Mutating a minibinder against a Mycena WD-like domain-containing protein

The target was a WD-like domain-containing protein from Mycena, possibly a single domain of it.

Target sequence: MRVPATPPQIICQELVNNLAANPRNNVGDLPRAVCLGQSRNECCVSWSAGVGNIPQGDLSSAASQVLGGCTEGLVVSGLARNVQLGGKCVTECLSNRVDGCS

Starting binder sequence: LPHGPPGSDDPAFSLRVIARMLERGIDDPDVELSFTFRGDYVAVIERRGGVDIEGSVGDPRAARLARRFARARTPAERRAVLAEFRRVVAEQ

Predicted structure:
Amino acid sequence: MRVPATPPQIICQELVNNLAANPRNNVGDLPRAVCLGQSRNECCVSWSAGVGNIPQGDLSSAASQVLGGCTEGLVVSGLARNVQLGGKCVTECLSNRVDGCS
Amino acid sequence: LPHGPPGSDDPAFSLRVIARMLERGIDDPDVELSFTFRGDYVAVIERRGGVDIEGSVGDPRAARLARRFARARTPAERRAVLAEFRRVVAEQ
């Protein structure tokens, strides 16, 4: 049986660690996501609205909290509300999709 | 709502996450829970410090039990509701 469409916790943890370890690398809105992994084992951090170019480290705190609170077994999926990115208040999501915060 | 929680196509997963949130809401003094209801859809919002994390599901039994949890006045009442919620989880 295939694993559900929720991303593996270990891939999401690695993504969050990379965001924090390289905090000054910029990310933009096309797409509004940063992903790690392949195919059915992909984890994405995404956000609900355009924020312009931001340092990827700004994503790491909320993503870490979703990872801690929305993990069940070996997989994770969830969101954090009221995240400040690029001067805007947005939702930040952890999922297996680039458009996970649509 | 036109959409469920982002990235989750698995209602059984969402129920398990929500059950853990309800448990933390009883057991962890640093956790505050709030609830949004729309018909058979429930979102449980867990606040710990600076951000609100959310688990949600469209399920009539889960929504009914979450309403009872939100109205419960004592930890014992909340534990009883959580026990019923876990039976719903186990049926998935």
């Amino acid at each position: 049986m295939r694993v559900p469409a929720t991303p593996p916790q270990i891939i999401c943890q690695e993504l969050v660690n990379n965001l924090a370890a390289n905090p000054r690398n910029n990310v933009g809105d096309l797409p509004r996501a940063v992903c790690l992994g392949q195919s059915r084992n992909e984890c994405c951090v995404s956000w609900s609205a355009g924020v312009g170019n931001i340092p990827q480290g700004d994503l790491s705190s909320a993503a870490s909290q979703v990872l801690g609170g929305c993990t069940e077994g070996l997989v994770v999926s969830g969101l954090a509300r009221n995240v400040q990115l690029g001067g805007k208040c947005v939702t930040e999501c952890l999922s297996n999709r680039v458009d996970g915060c649509s | 709502l036109p959409h469920g929680p982002p990235g989750s196509d698995d209602p059984a997963f969402s129920l398990r996450v929500i059950a853990r949130m309800l448990e933390r809401g009883i057991d962890d003094p640093d956790v505050e829970l709030s609830f949004t209801f729309r018909g058979d859809y429930v979102a449980v919002i867990e606040r710990r410090g600076g951000v609100d994390i959310e688990g949600s599901v469209g399920d009539p039994r889960a929504a009914r039990l979450a309403r009872r949890f939100a109205r419960a006045r004592t930890p014992a009442e909340r534990r009883a509701v959580l026990a019923e919620f876990r039976r719903v989880v186990a049926e998935q």

Nothing was measured in a laboratory: every structure was predicted, and every effect was judged from the computed interface.

1. G4F replaced a binder loop glycine that had no steady contact with the target. The result was a predicted gain, and the variant became the running best. Phe4 only grazed target Gly100, too little to explain the improvement.

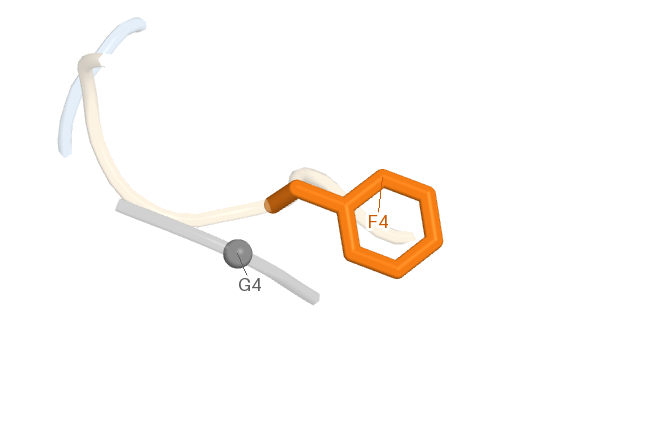
G4F, with the old side chain gray and the new one orange; target residues, blue in other close-ups, were too distant to draw. Here and below, any dashes link polar atoms that lie close in one sampled model; only those that persist from model to model count as bonds in the text.

2. G7R, R48T and V51L came together. Binder loop residue Gly7 had made a backbone hydrogen bond to target Ser77, Arg48 in strand 2 had hydrogen-bonded to target Gln65, and Val51 in strand 3 had rested against target Gln65, Ala80 and Val83. A large predicted loss followed. Arg7 found no steady partner, Thr48 scarcely reached Gln65, and Leu51 lay against target Ala62 and Gln65. Any of these disturbances could have contributed.

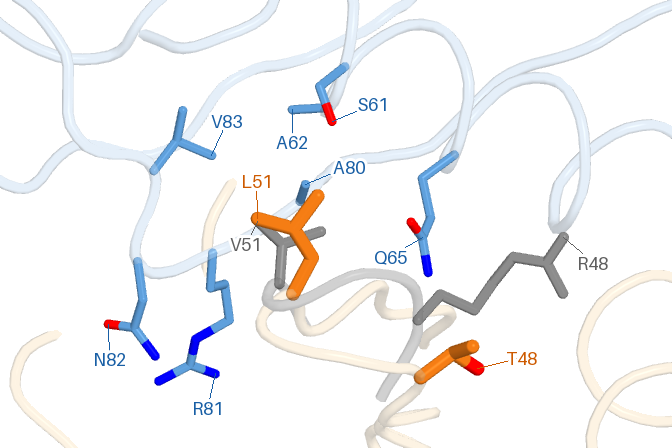
V51L and R48T near target Ala62, Gln65, Ala80 and Val83.

3. D9I and R24S removed a loop aspartate that formed a salt bridge with target Arg97 and a helix 1 arginine that hydrogen-bonded to the backbone of target Gly69. The predicted loss was large. The binder could no longer be placed reliably, so blaming either polar contact remained conjecture.

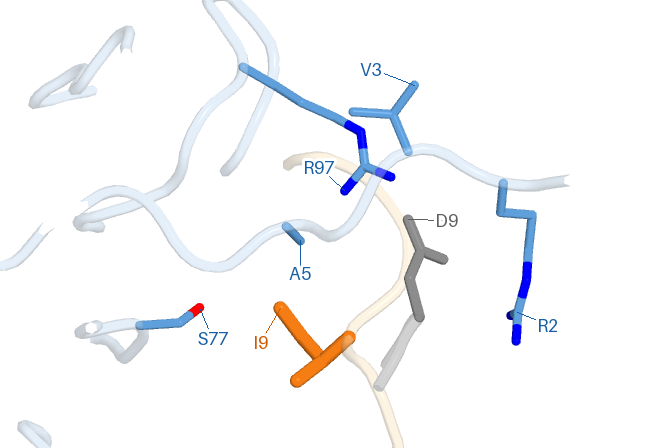
D9I, laid onto the earlier pose, near target Arg2, Ala5 and Arg97.

4. G25A and G55M replaced glycines in the binder's helix 1 and strand 3, neither in steady contact with the target. The pair brought a predicted gain and was kept. Ala25 still had no partner, while Met55 brushed target Cys70, Ser77 and Gly78. Replacing flexible glycines may have steadied the fold, but neither mutation could be credited alone.

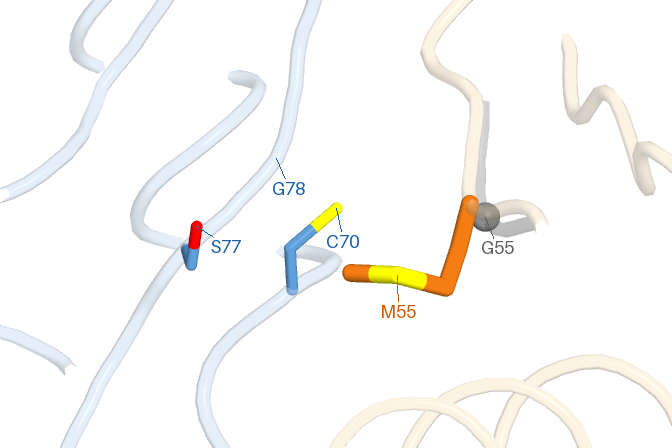
G55M beside target Cys70, Ser77 and Gly78.

5. F13W enlarged a helix 1 ring that sat against target Thr6, Glu72, Val75, Val76 and Ser77. It produced a predicted loss. Trp13 added a hydrogen bond to the Glu72 backbone but lost Thr6, and binder Asp9 lost its salt bridge. The bulkier ring probably fitted this patch less well.

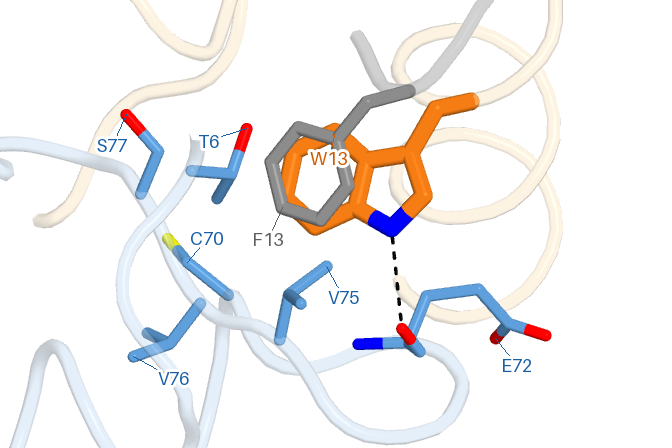
F13W among target Thr6, Glu72, Val75, Val76 and Ser77.

6. D9E lengthened the binder side chain paired with target Arg97. The prediction was essentially unchanged, and the running best kept aspartate. Glu9 made the same salt bridge, suggesting that the loop could accommodate either length.

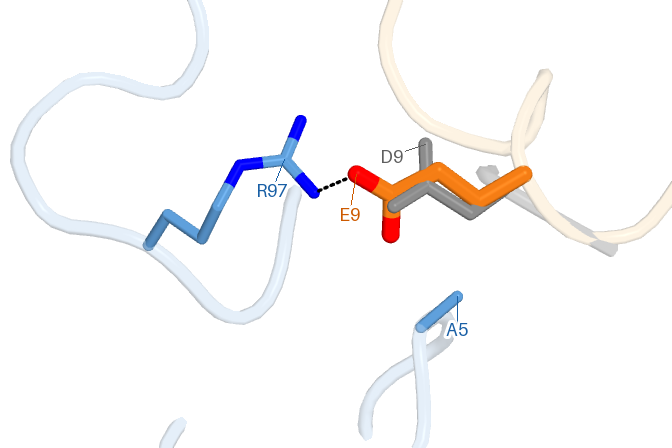
D9E with target Ala5 and Arg97.

7. D10A, R24M and D52N were combined. Binder Asp10 had grazed target Thr6, Arg24 had held target Gly69, and Asp52 in strand 3 had hydrogen-bonded to target Asn82 and the Arg81 backbone. The outcome was a predicted loss. Asn52 kept only the backbone bond, Met24 let go of Gly69, and Ala10 lightly touched target Arg2. The missing hydrogen bonds were a plausible cause, although binder Arg16 also lost its salt bridge.

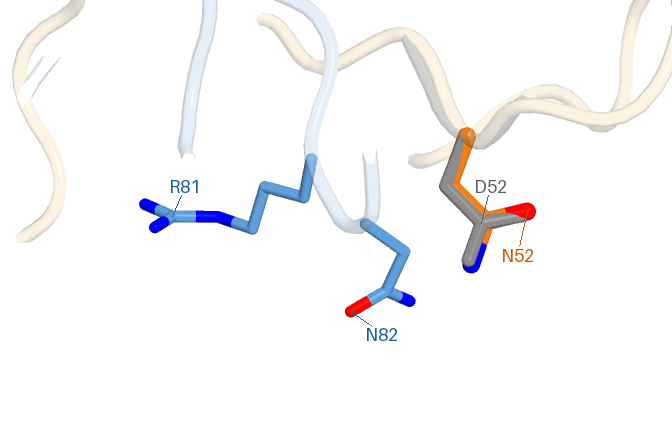
D52N beside target Arg81 and Asn82.

8. P2G replaced a proline near the binder's N-terminus that had no steady target partner. The predicted effect was neutral, and the mutation was not kept. Gly2 likewise made no lasting contact, consistent with a position contributing little in this design.

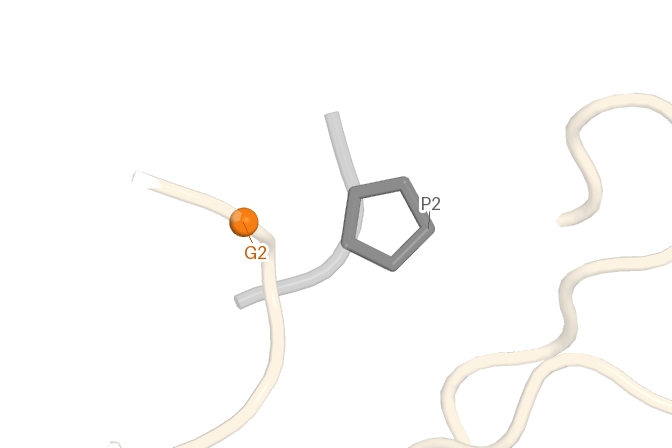
P2G, with the old binder laid onto the new pose and no target residue near enough to draw.

9. L1Q, S14A and R16G changed the binder's first residue and two helix 1 positions. Only Arg16 had engaged the target, through packing and a salt bridge with Glu72. A predicted gain made this the running best. Gln1 hydrogen-bonded to target Thr91, while binder Pro2 settled against target Thr91 and Cys101 and made a backbone hydrogen bond to Arg81. Ala14 made no steady contact. The newly anchored terminus may have outweighed the salt bridges lost at binder positions 9 and 16, though no mutation was tested separately.

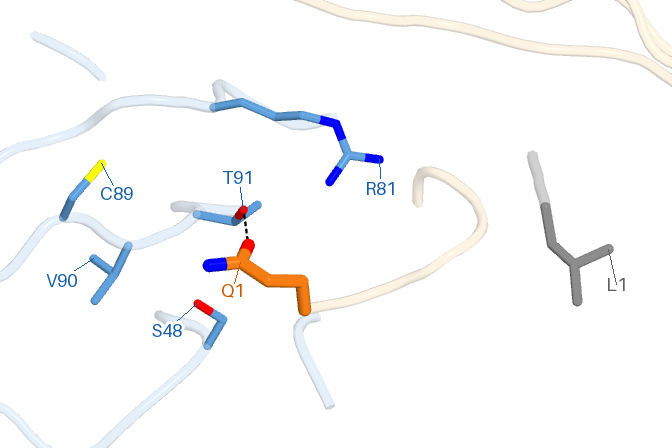
L1Q, with the old binder laid onto the new pose, near target Arg81, Cys89, Val90 and Thr91.

10. D52Q and E54Y altered strand 3, where Asp52 hydrogen-bonded to target Asn82 and Glu54 formed a salt bridge with target Arg81. They caused a large predicted loss. Backbone pairing with target Leu79 and Arg81 survived, but both side-chain interactions vanished, as did the hydrogen bonds of binder Gln1 and Pro2. Strand pairing apparently needed support from the side chains.

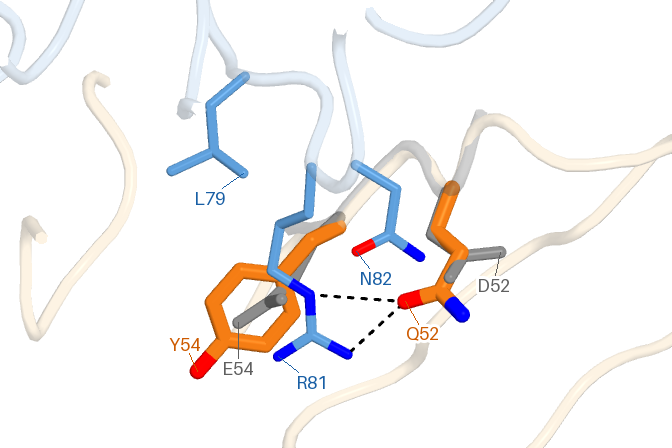
E54Y and D52Q opposite target Leu79, Arg81 and Asn82.

11. G7I put a branched side chain on a loop residue that had lightly touched target Ala5, Thr6 and Ser77. This gave a predicted loss. Ile7 gained contacts with target Ser95 and Arg97, but binder Gln1 and Pro2 lost their hydrogen bonds. Accommodating isoleucine may have reshaped the loop at the expense of the terminus.

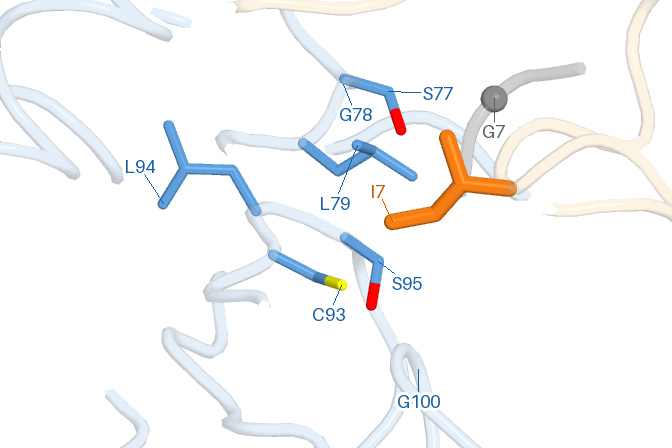
G7I, with the old binder laid onto the new pose, near target Ser77, Gly78 and Ser95.

12. D9E, F13A and V51S affected three binder regions. Asp9 by now only skimmed target Val3 and Ala5, whereas Phe13 covered the patch around target Val75 and Val51 met target Gln65, Ala80 and Val83. The predicted loss was large. Glu9 restored the salt bridge to target Arg97, but Ala13 and Ser51 made only glancing contacts. Since D9E had earlier been neutral, lost hydrophobic packing was the likelier cause.

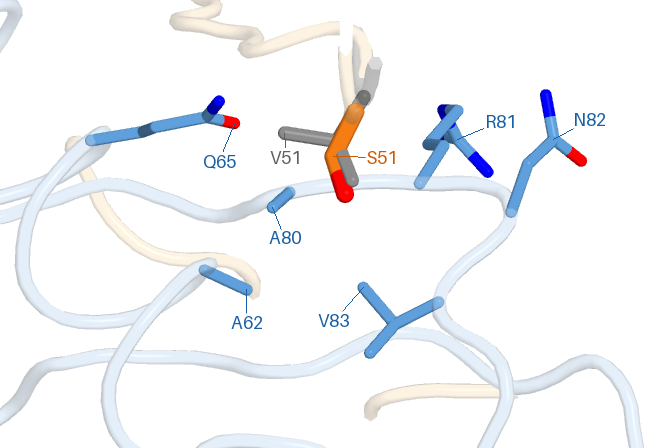
V51S near target Gln65, Ala80 and Val83.

13. R47E and E54R reversed two binder charges. Arg47 in strand 2 had just reached target Asn82, and Glu54 had paired with target Arg81. A large predicted loss resulted. Glu47 had no steady partner, Arg54 placed a positive charge beside Arg81, and binder Pro6 lost its backbone bond to target Gly78. Repulsion probably contributed, though its share was not isolated.

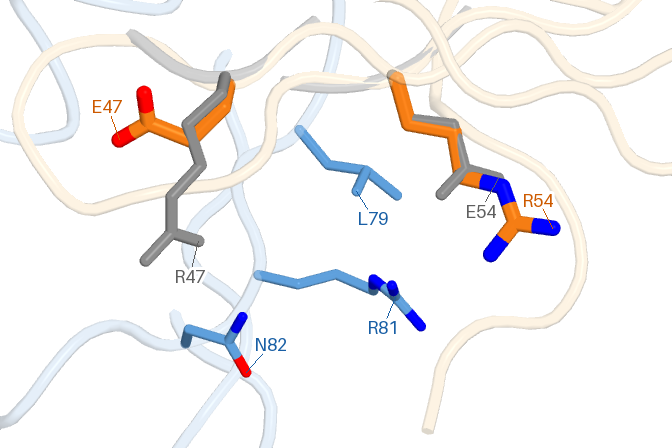
E54R and R47E with target Leu79, Arg81 and Asn82.

14. P2F, R48G and E54D were made together. Binder Pro2 had lain against target Leu79, Thr91 and Cys101, Arg48 had hydrogen-bonded to target Gln65, and Glu54 had bridged to target Arg81. The combination suffered a large predicted loss. The pose shifted, and neither Phe2 nor Gly48 held the target, although Asp54 retained the glutamate's contacts. Losing two anchors could have mattered, but that did not clear E54D.

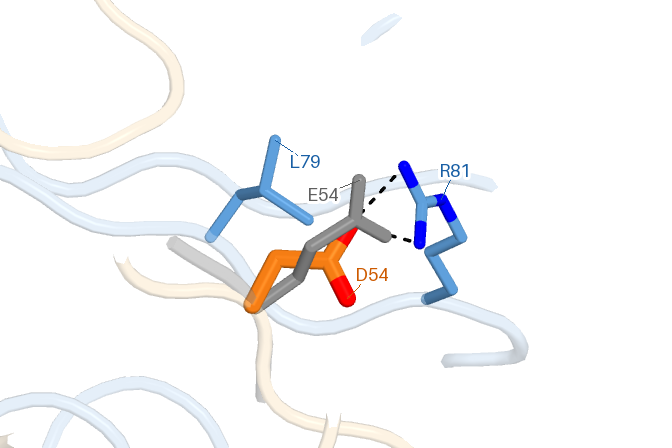
E54D beside target Leu79 and Arg81.

15. D10A, R20Q and R24F removed three binder charges. Asp10 had formed a salt bridge with target Arg2, Arg20 in helix 1 had formed another with target Glu72, and Arg24 had bonded to target Gly69. The trial ended in a large predicted loss. All three interactions disappeared, and a new hydrogen bond from Gln20 to the backbone of target Thr71 seemingly could not compensate.

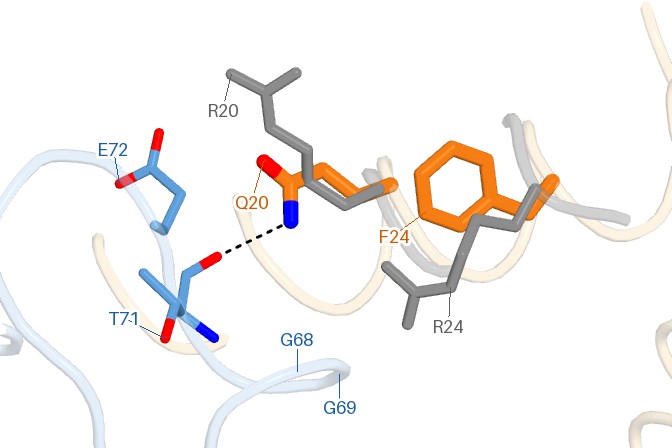
R20Q and R24F near target Gly69, Thr71 and Glu72.

16. R20F and R24Q replaced the same arginines, the partners of target Glu72 and Gly69, while sparing binder Asp10. Again the predicted loss was large. No dependable pose emerged from which to read contacts, but the result suggested that one or both arginines helped position helix 1.

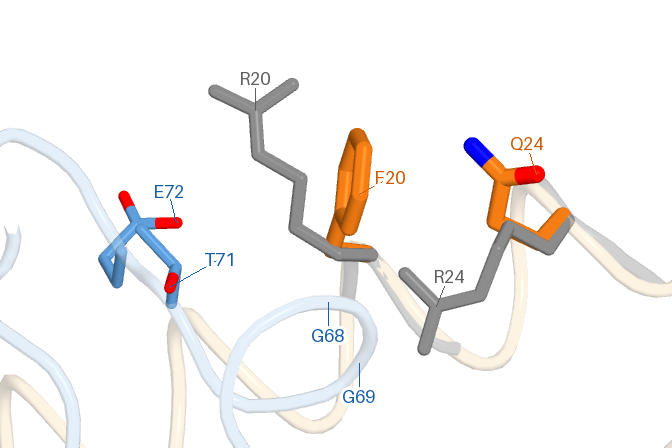
R20F and R24Q, laid onto the earlier pose, near target Gly69, Thr71 and Glu72.

17. V17R introduced a long, charged side chain where a helix 1 valine rested on target Cys70. It led to a large predicted loss. Arg17 kept that contact, hydrogen-bonded to the backbones of target Gly69 and Thr71, and formed a salt bridge with Glu72, yet binder Gln1 and Pro2 lost their hydrogen bonds. The cost of fitting arginine into a valine's space may have exceeded the value of its new bonds.

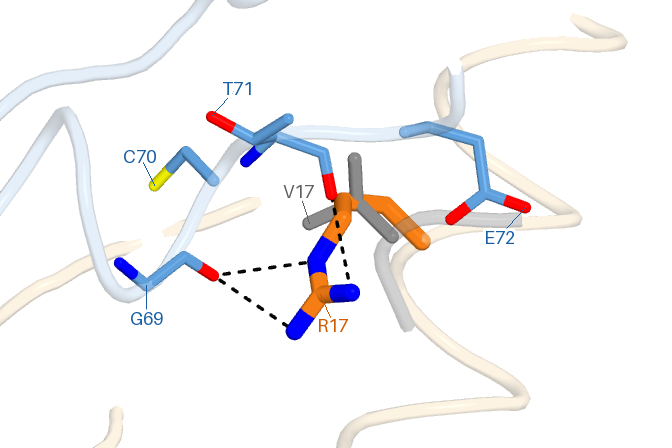
V17R among target Gly69, Cys70, Thr71 and Glu72.

18. E54D, this time alone, shortened the binder residue that paired with the backbone of target Leu79 and bridged to target Arg81. The predicted loss was large. Asp54 kept the salt bridge but lost both its backbone bond and its packing with Leu79, and binder Pro6 lost its bond to target Gly78. Aspartate's shorter reach and weaker preference for strands offered a likely explanation, which may also have applied in trial 14.

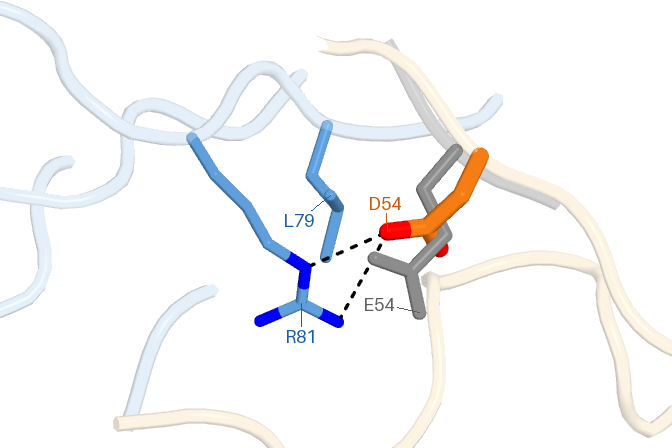
E54D with target Leu79 and Arg81.

The best design overall came from trial 9. It carried L1Q, G4F, S14A, R16G, G25A and G55M, and showed a large predicted gain over the start, with a confidently modelled interface.

Final binder sequence: QPHFPPGSDDPAFALGVIARMLERAIDDPDVELSFTFRGDYVAVIERRGGVDIEMSVGDPRAARLARRFARARTPAERRAVLAEFRRVVAEQ

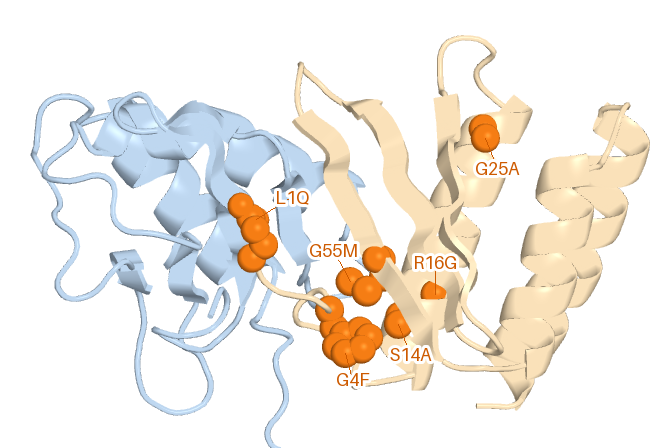
The final complex, with the target pale blue, the binder pale orange and side chains differing from the start as orange spheres.

The predictions favored a binder whose strand 3 paired with the backbone of target Leu79 and Arg81, with hydrophobic Val51 and Ile53 against the surface around target Ala80. Binder position 54 called for glutamate, since even aspartate fell short. In helix 1, phenylalanine was preferred to tryptophan at 13 and valine to arginine at 17. Combined mutations also supported keeping binder Arg20, Arg24, Arg48 and Asp52 as polar partners for target Glu72, Gly69, Gln65 and Asn82, respectively.

At the binder's N-terminus, the predictions favored Gln1 and Pro2 against target Thr91, Pro6 along target Gly78, and glycine at position 7. They argued against adding bulk at 7, 13 or 17, removing the arginines at 20, 24 and 48, and accepting a new local contact at the price of established ones elsewhere.